The binder covers a largely acidic patch on a bacterial DUF3221 domain-containing protein. A short helix there presents an aspartate beside a few hydrophobic side chains, and neighbouring strands and loops add more carboxylates. The binder is a 65-residue minibinder that meets this surface with its second and third helices. Every structure and outcome here is a computational prediction, and none comes from an assay.

Target sequence: MLVKKKNQTNKSQLKIAYLFILITPFFSCSAFENENNEITYRWDSNELVIENGTSETFYYAAFEQDILAVIDWAPVSTEENKLLPNTVRRLKAKDIYEYEAGDTIVLFYWSGTEPPHEVFENVKIET

Starting binder: SEEEYERLMEEFERELERRAGGRLTPEEFEAHMRRARRKAKKLPSIELARTFLEAIYERILARLQ

The two are predicted to dock like this:
Amino acid sequence: MLVKKKNQTNKSQLKIAYLFILITPFFSCSAFENENNEITYRWDSNELVIENGTSETFYYAAFEQDILAVIDWAPVSTEENKLLPNTVRRLKAKDIYEYEAGDTIVLFYWSGTEPPHEVFENVKIET
Amino acid sequence: SEEEYERLMEEFERELERRAGGRLTPEEFEAHMRRARRKAKKLPSIELARTFLEAIYERILARLQ
Repeated sequence: MLVKKKNQTNKSQLKIAYLFILITPFFSCSAFENENNEITYRWDSNELVIENGTSETFYYAAFEQDILAVIDWAPVSTEENKLLPNTVRRLKAKDIYEYEAGDTIVLFYWSGTEPPHEVFENVKIET
Repeated sequence: SEEEYERLMEEFERELERRAGGRLTPEEFEAHMRRARRKAKKLPSIELARTFLEAIYERILARLQ
């Protein structure tokens, strides 16, 4: 009696509709939030929102775009930059290295705790 | 030193104008120069500031194509 989104053109299932209505919004919000099987990212006001919709653990690092030319960094996997399956991380603008309002962010994300990282991506995010 | 920094900024202002000046509005050009000057001053050496400014104008040029 919690979920109802599954179907509804069948009029012979009327009693199931009652059960479905009571549980649908509750379960569909919780159960399906991270089924996209991908890493997604977006700029939300003053935060970079990173979602791990995969079944693998990822790690991330974010920088202002131009500063990358003059820093020495490496994709080190730590507890601080871990992004567990089906979780979301929000990075505040003030915590993104050298970021200022309007700058472009480069987000790196990768899998694996040790090199070589089989999945390693970088993306540019306009803000 | 302050003098080296100012010469560096003048050099990059001329180079940006030479390579991209006609494709940027005056407002865009000034915004780029203001941002570059503010950020380059934070860097610990003139060599790093030069590298940083070169990355900036190459990025600006790349976006204009």

## Step 1: Arg35Asp

Against the target, Arg35Asp makes for a worse predicted binder. In the binder's second helix, Arg35 forms salt bridges with target Glu64, Asp66 and Asp103, whereas aspartate puts a negative charge near Asp66 and Asp103. Binder Arg38 and Lys39 pick up bridges to those aspartates, but in this sequence that apparently does not make up the loss.

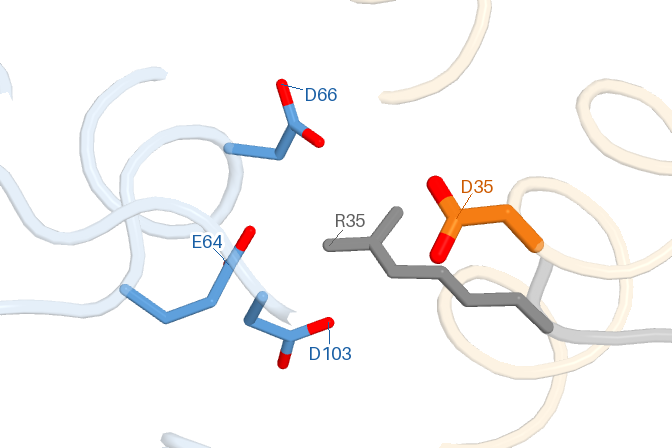
Arg35Asp beside target Glu64, Asp66 and Asp103, with the old side chain gray, the new one orange and target residues blue. Throughout, dashed lines are the polar contacts of just the one model drawn; the description keeps to bonds found in a majority of the models.

## Step 2: Ile60Phe

When Ile60Phe is modelled, the complex is greatly destabilized. Neither side chain at this third-helix position keeps steady contact with the target. Next door, binder Arg59 trades its packing against target Asp66 for a hydrogen bond to Gln65, which hardly explains so large a loss.

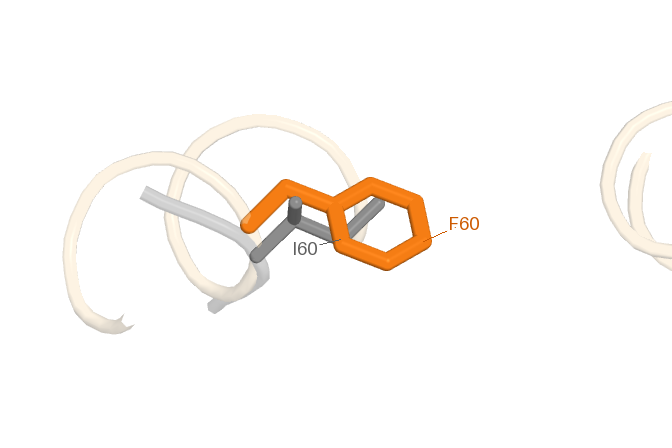
Ile60Phe, with no target residue near enough to draw.

## Step 3: Arg35Gly + Leu43Phe

The Arg35Gly + Leu43Phe variant is one to drop, with far worse predicted binding. It cannot be placed reliably on the target. Glycine removes the Arg35 salt bridges and may loosen the helix, while phenylalanine enlarges a loop residue that only grazes target Ile67 and Val70. Either could be responsible.

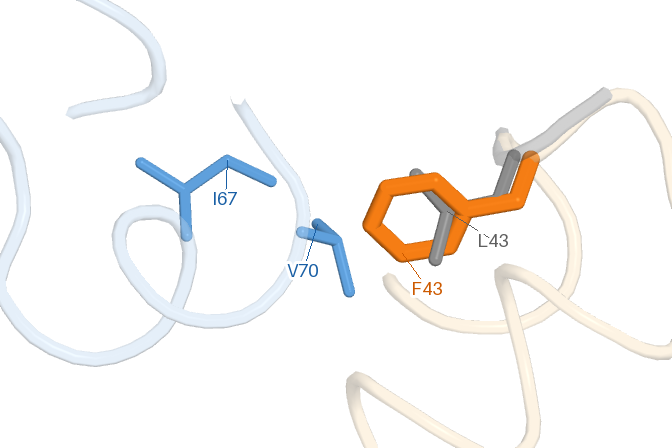
Leu43Phe near target Ile67 and Val70, with the variant laid onto the parent's pose.

## Step 4: Lys39Arg + Arg63Tyr

Once Lys39Arg + Arg63Tyr is introduced, the predicted interaction weakens. In the second helix, Lys39 bridges to target Glu64 and Asp103, hydrogen bonds to the Glu98 backbone and lies against Glu100. Arginine instead pairs with Glu64, Asp66 and Glu98, and the binder shifts. In the third helix, Tyr63 gives up the bridge to target Glu126. The two effects cannot be separated.

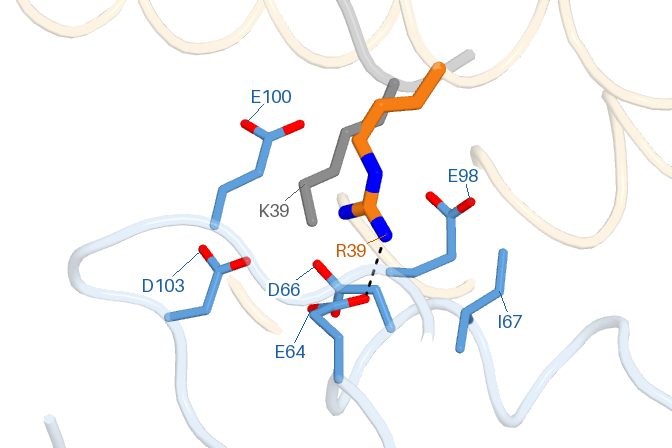
Lys39Arg among target Glu64, Asp66, Ile67, Glu98, Glu100 and Asp103.

## Step 5: Phe52Leu

Consider Phe52Leu, which is predicted to improve binding. From the third helix, Phe52 rests on target Asp66, Ile67 and Val70. Leucine keeps only the Asp66 contact, while binder Thr51 gains one with target Ala69. My reading is that the smaller side chain lets the helices settle together more comfortably. This variant replaces the start as the parent sequence.

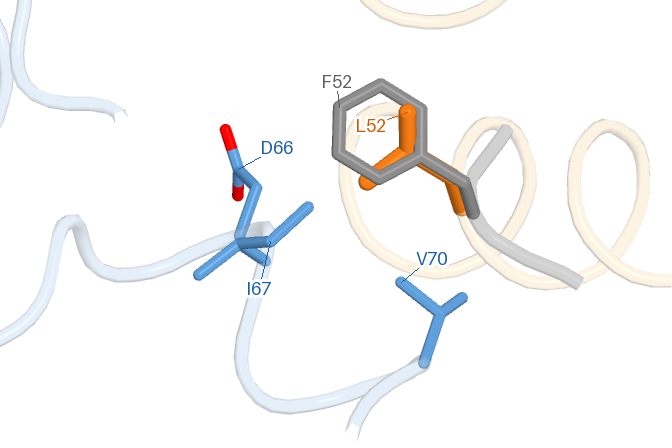
Phe52Leu against target Asp66, Ile67 and Val70.

## Step 6: Arg35Val + Lys39Arg

With Arg35Val + Lys39Arg in place, predicted binding is far weaker than for the parent sequence. No dependable arrangement of the complex emerges. Both original residues reach target Glu64 and Asp103, so altering them together plausibly disrupts that charge network. Valine is also a poor helix former.

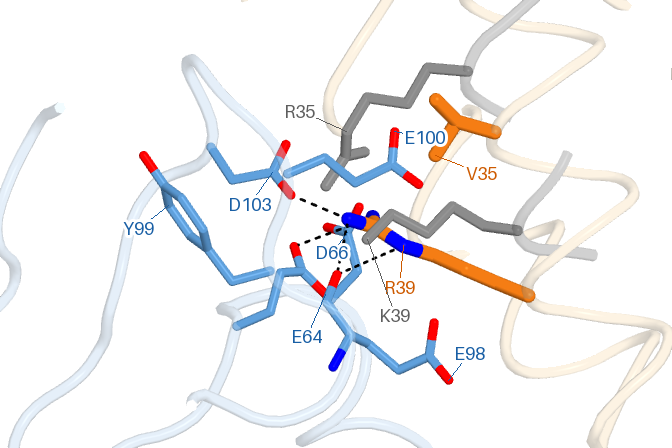
Arg35Val + Lys39Arg near target Glu64, Asp66, Glu98, Tyr99, Glu100 and Asp103.

## Step 7: Lys39Asn + Ile56Ser

Lys39Asn + Ile56Ser makes for a much worse binder in the prediction. Its position on the target is uncertain, so we can reason only from what is removed. Asparagine lacks the charge that pairs Lys39 with target Glu64, Glu100 and Asp103, and serine lacks the bulk that Ile56 brings from the third helix to target Asp66.

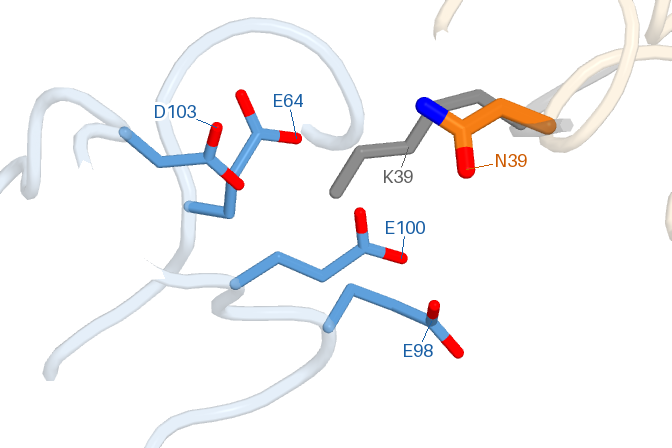
Lys39Asn near target Glu64, Glu98, Glu100 and Asp103, with the variant laid onto the parent's pose.

## Step 8: Ala55Arg

When Ala55Arg is modelled, the complex is destabilized. This third-helix alanine just brushes target Asp66 and Ala69. Arginine makes fuller contact with both but forms no salt bridge, and binder Arg63 loses a hydrogen bond to target Thr104. The gap may simply suit a small residue.

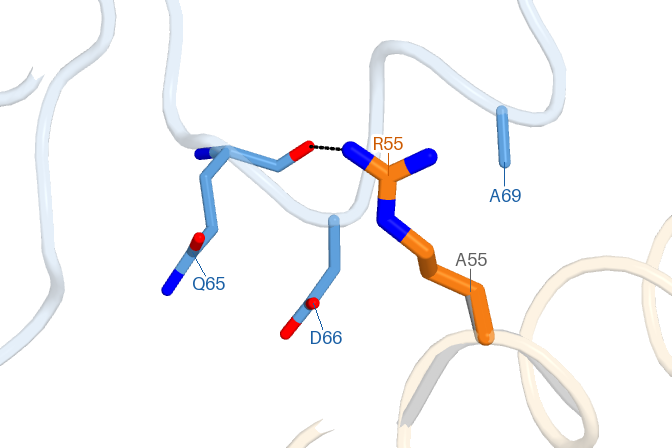
Ala55Arg beside target Gln65, Asp66 and Ala69, with the parent laid onto the new pose.

## Step 9: Leu52Tyr

The Leu52Tyr variant is discarded, as its computed binding is far worse. Tyrosine adds a hydrogen bond to target Glu64 and contact with Ile67 while staying against Asp66, but binder Leu48 comes off target Val70. As with phenylalanine, the ring touches more of the target yet seems to fit less well, and partly burying a hydroxyl may add to the cost.

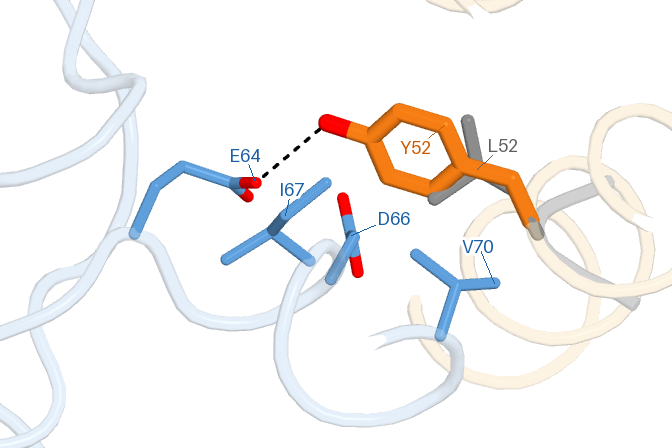
Leu52Tyr with target Glu64, Asp66, Ile67 and Val70.

## Step 10: Leu48Met

Once Leu48Met is introduced, the predicted interaction persists essentially unaltered. Either side chain reaches from the third helix to target Val70, suggesting that both supply enough nonpolar surface. The parent sequence keeps leucine.

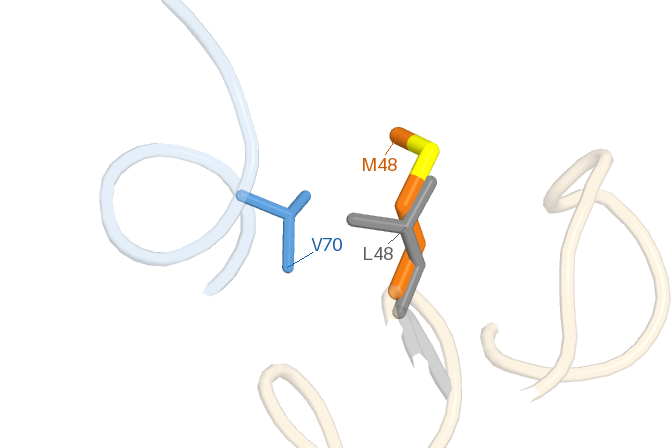
Leu48Met against target Val70.

## Step 11: Leu43Phe + Leu48Tyr

Consider Leu43Phe + Leu48Tyr, which is expected to worsen binding. Both leucines lie against target Val70. The aromatic replacements keep that contact, and Phe43 also reaches target Ile67, so lost contacts are not the explanation. The rings may be too bulky for this small hydrophobic patch.

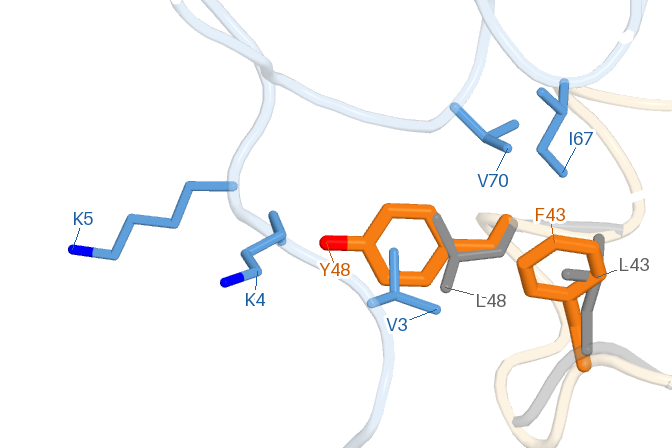
Leu43Phe + Leu48Tyr with target Val3, Lys4, Lys5, Ile67 and Val70, the parent laid onto the new pose.

## Step 12: Thr51Trp

With Thr51Trp in place, computed binding is weaker than for the parent sequence. Thr51, in the third helix, sits against target Ala69 and Val70, while tryptophan only skims them. Presumably the large indole cannot tuck into the space that threonine occupies.

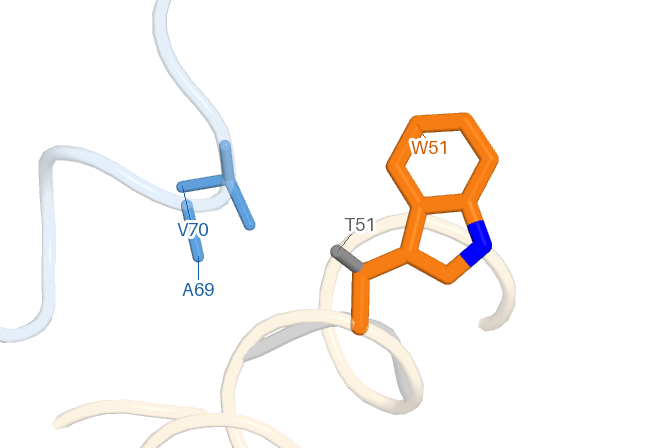
Thr51Trp beside target Ala69 and Val70, with the parent laid onto the new pose.

## Step 13: Leu48Lys + Leu52Tyr

Against the target, Leu48Lys + Leu52Tyr makes for a far poorer predicted binder. Lys48 still touches target Val70, though it brings a charge to a nonpolar contact. Tyr52 hydrogen bonds to target Glu64 and lies against Asp66, Ile67 and Val70. Since Leu52Tyr alone is very costly, the lysine need not be to blame.

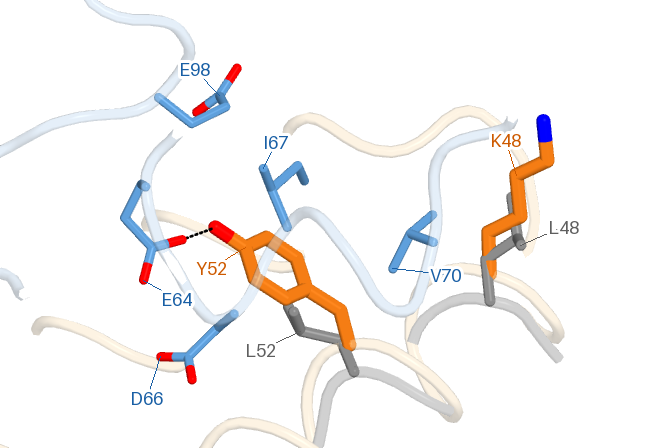
Leu48Lys + Leu52Tyr near target Glu64, Asp66, Ile67, Val70 and Glu98.

## Step 14: Thr51Ile + Arg59Pro

When Thr51Ile + Arg59Pro is modelled, the complex is strongly destabilized. Ile51 preserves the contacts with target Ala69 and Val70. Pro59, however, loses arginine's salt bridge to target Asp66 and most of its contact with Gln65 and Asp66. Proline may also distort the third helix, making it the likelier cause, although it is not tested alone.

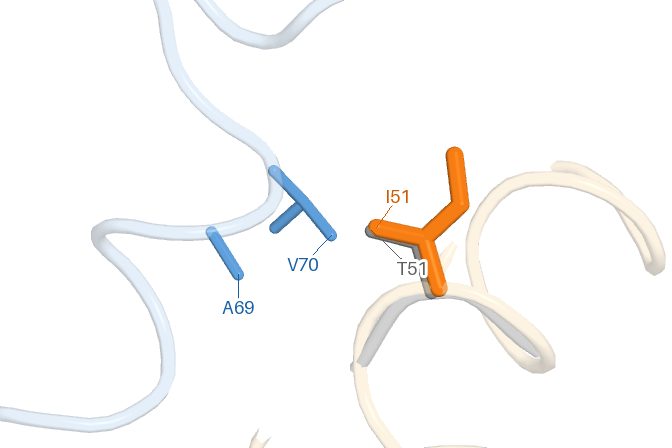
Thr51Ile against target Ala69 and Val70, with the parent laid onto the new pose.

## Step 15: Arg35Asn + Ile56Arg

The Arg35Asn + Ile56Arg variant is set aside, with much worse predicted binding. The model finds no convincing placement for it. Asparagine cannot reproduce the salt bridges to target Glu64, Asp66 and Asp103, and arginine may be too long for the spot where Ile56 meets target Asp66, despite its complementary charge.

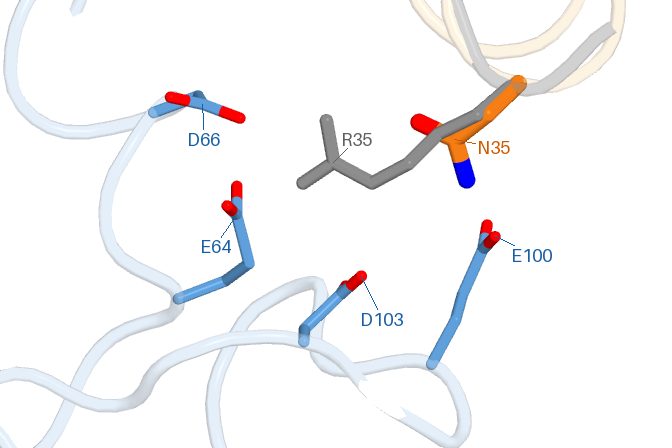
Arg35Asn near target Glu64, Asp66, Glu100 and Asp103, with the variant laid onto the parent's pose.

## Step 16: Arg35Asp + Tyr57Leu

Once Arg35Asp + Tyr57Leu is introduced, the predicted interaction strengthens, and both changes are carried forward. Asp35 again gives up arginine's bridges and sits near the like charges of target Asp66 and Asp103. Binder Arg38 gains a bridge to Asp103, and binder Lys39 settles against target Glu64 and Asp66 while losing its hydrogen bond to the Glu98 backbone. Position 57, in the third helix, has no lasting target contact before or after.

These contacts do not explain the gain, since a similar rearrangement accompanies a loss in step 1. The difference could lie in Leu57, in the Leu52 now present, or in their combination with Asp35.

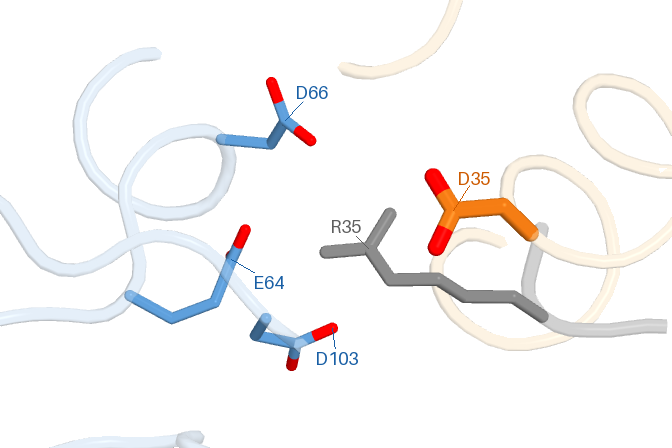
Arg35Asp beside target Glu64, Asp66 and Asp103.

## What the target wants

The best design of the series carries Arg35Asp + Phe52Leu + Tyr57Leu. It is predicted to bind far better than the start, and its interface is modelled with confidence.

Final binder: SEEEYERLMEEFERELERRAGGRLTPEEFEAHMRDARRKAKKLPSIELARTLLEAILERILARLQ

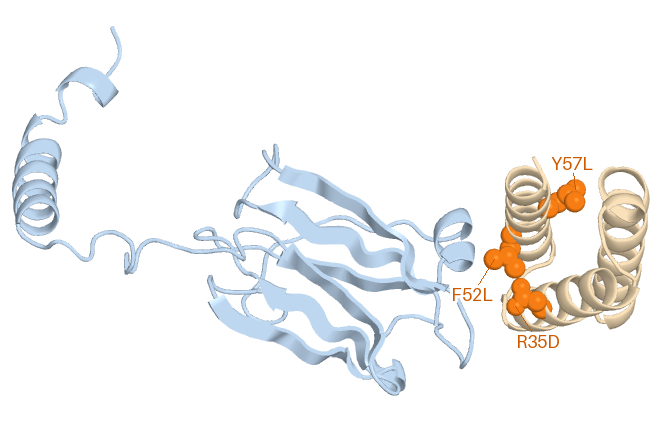
The final complex, with the target pale blue, the binder pale orange and side chains that differ from the start as orange spheres.

The predictions favor positive side chains facing the target's carboxylates. Binder Arg38, Lys39 and Lys42 together engage target Glu64, Asp66, Glu98, Glu100 and Asp103, while binder Arg59 reaches Asp66 from the third helix. Position 35 depends on context: arginine beats aspartate in the starting sequence, yet the best design has aspartate.

Against the target's short helix, they favor side chains of modest size. Binder Leu43, Leu48, Thr51 and Leu52 gather around target Val70, and binder Leu52 and Ile56 lie against target Asp66. Methionine serves about as well at 48, and alanine is preferred to arginine at 55.

They disfavor aromatic rings at 51, 52 and 60, and at 43 and 48 together, even where a ring adds contacts. Variants with a neutral residue at 35, a replacement for Lys39 or Ile56, or proline at 59 also fare poorly, though each of those changes is seen only alongside another.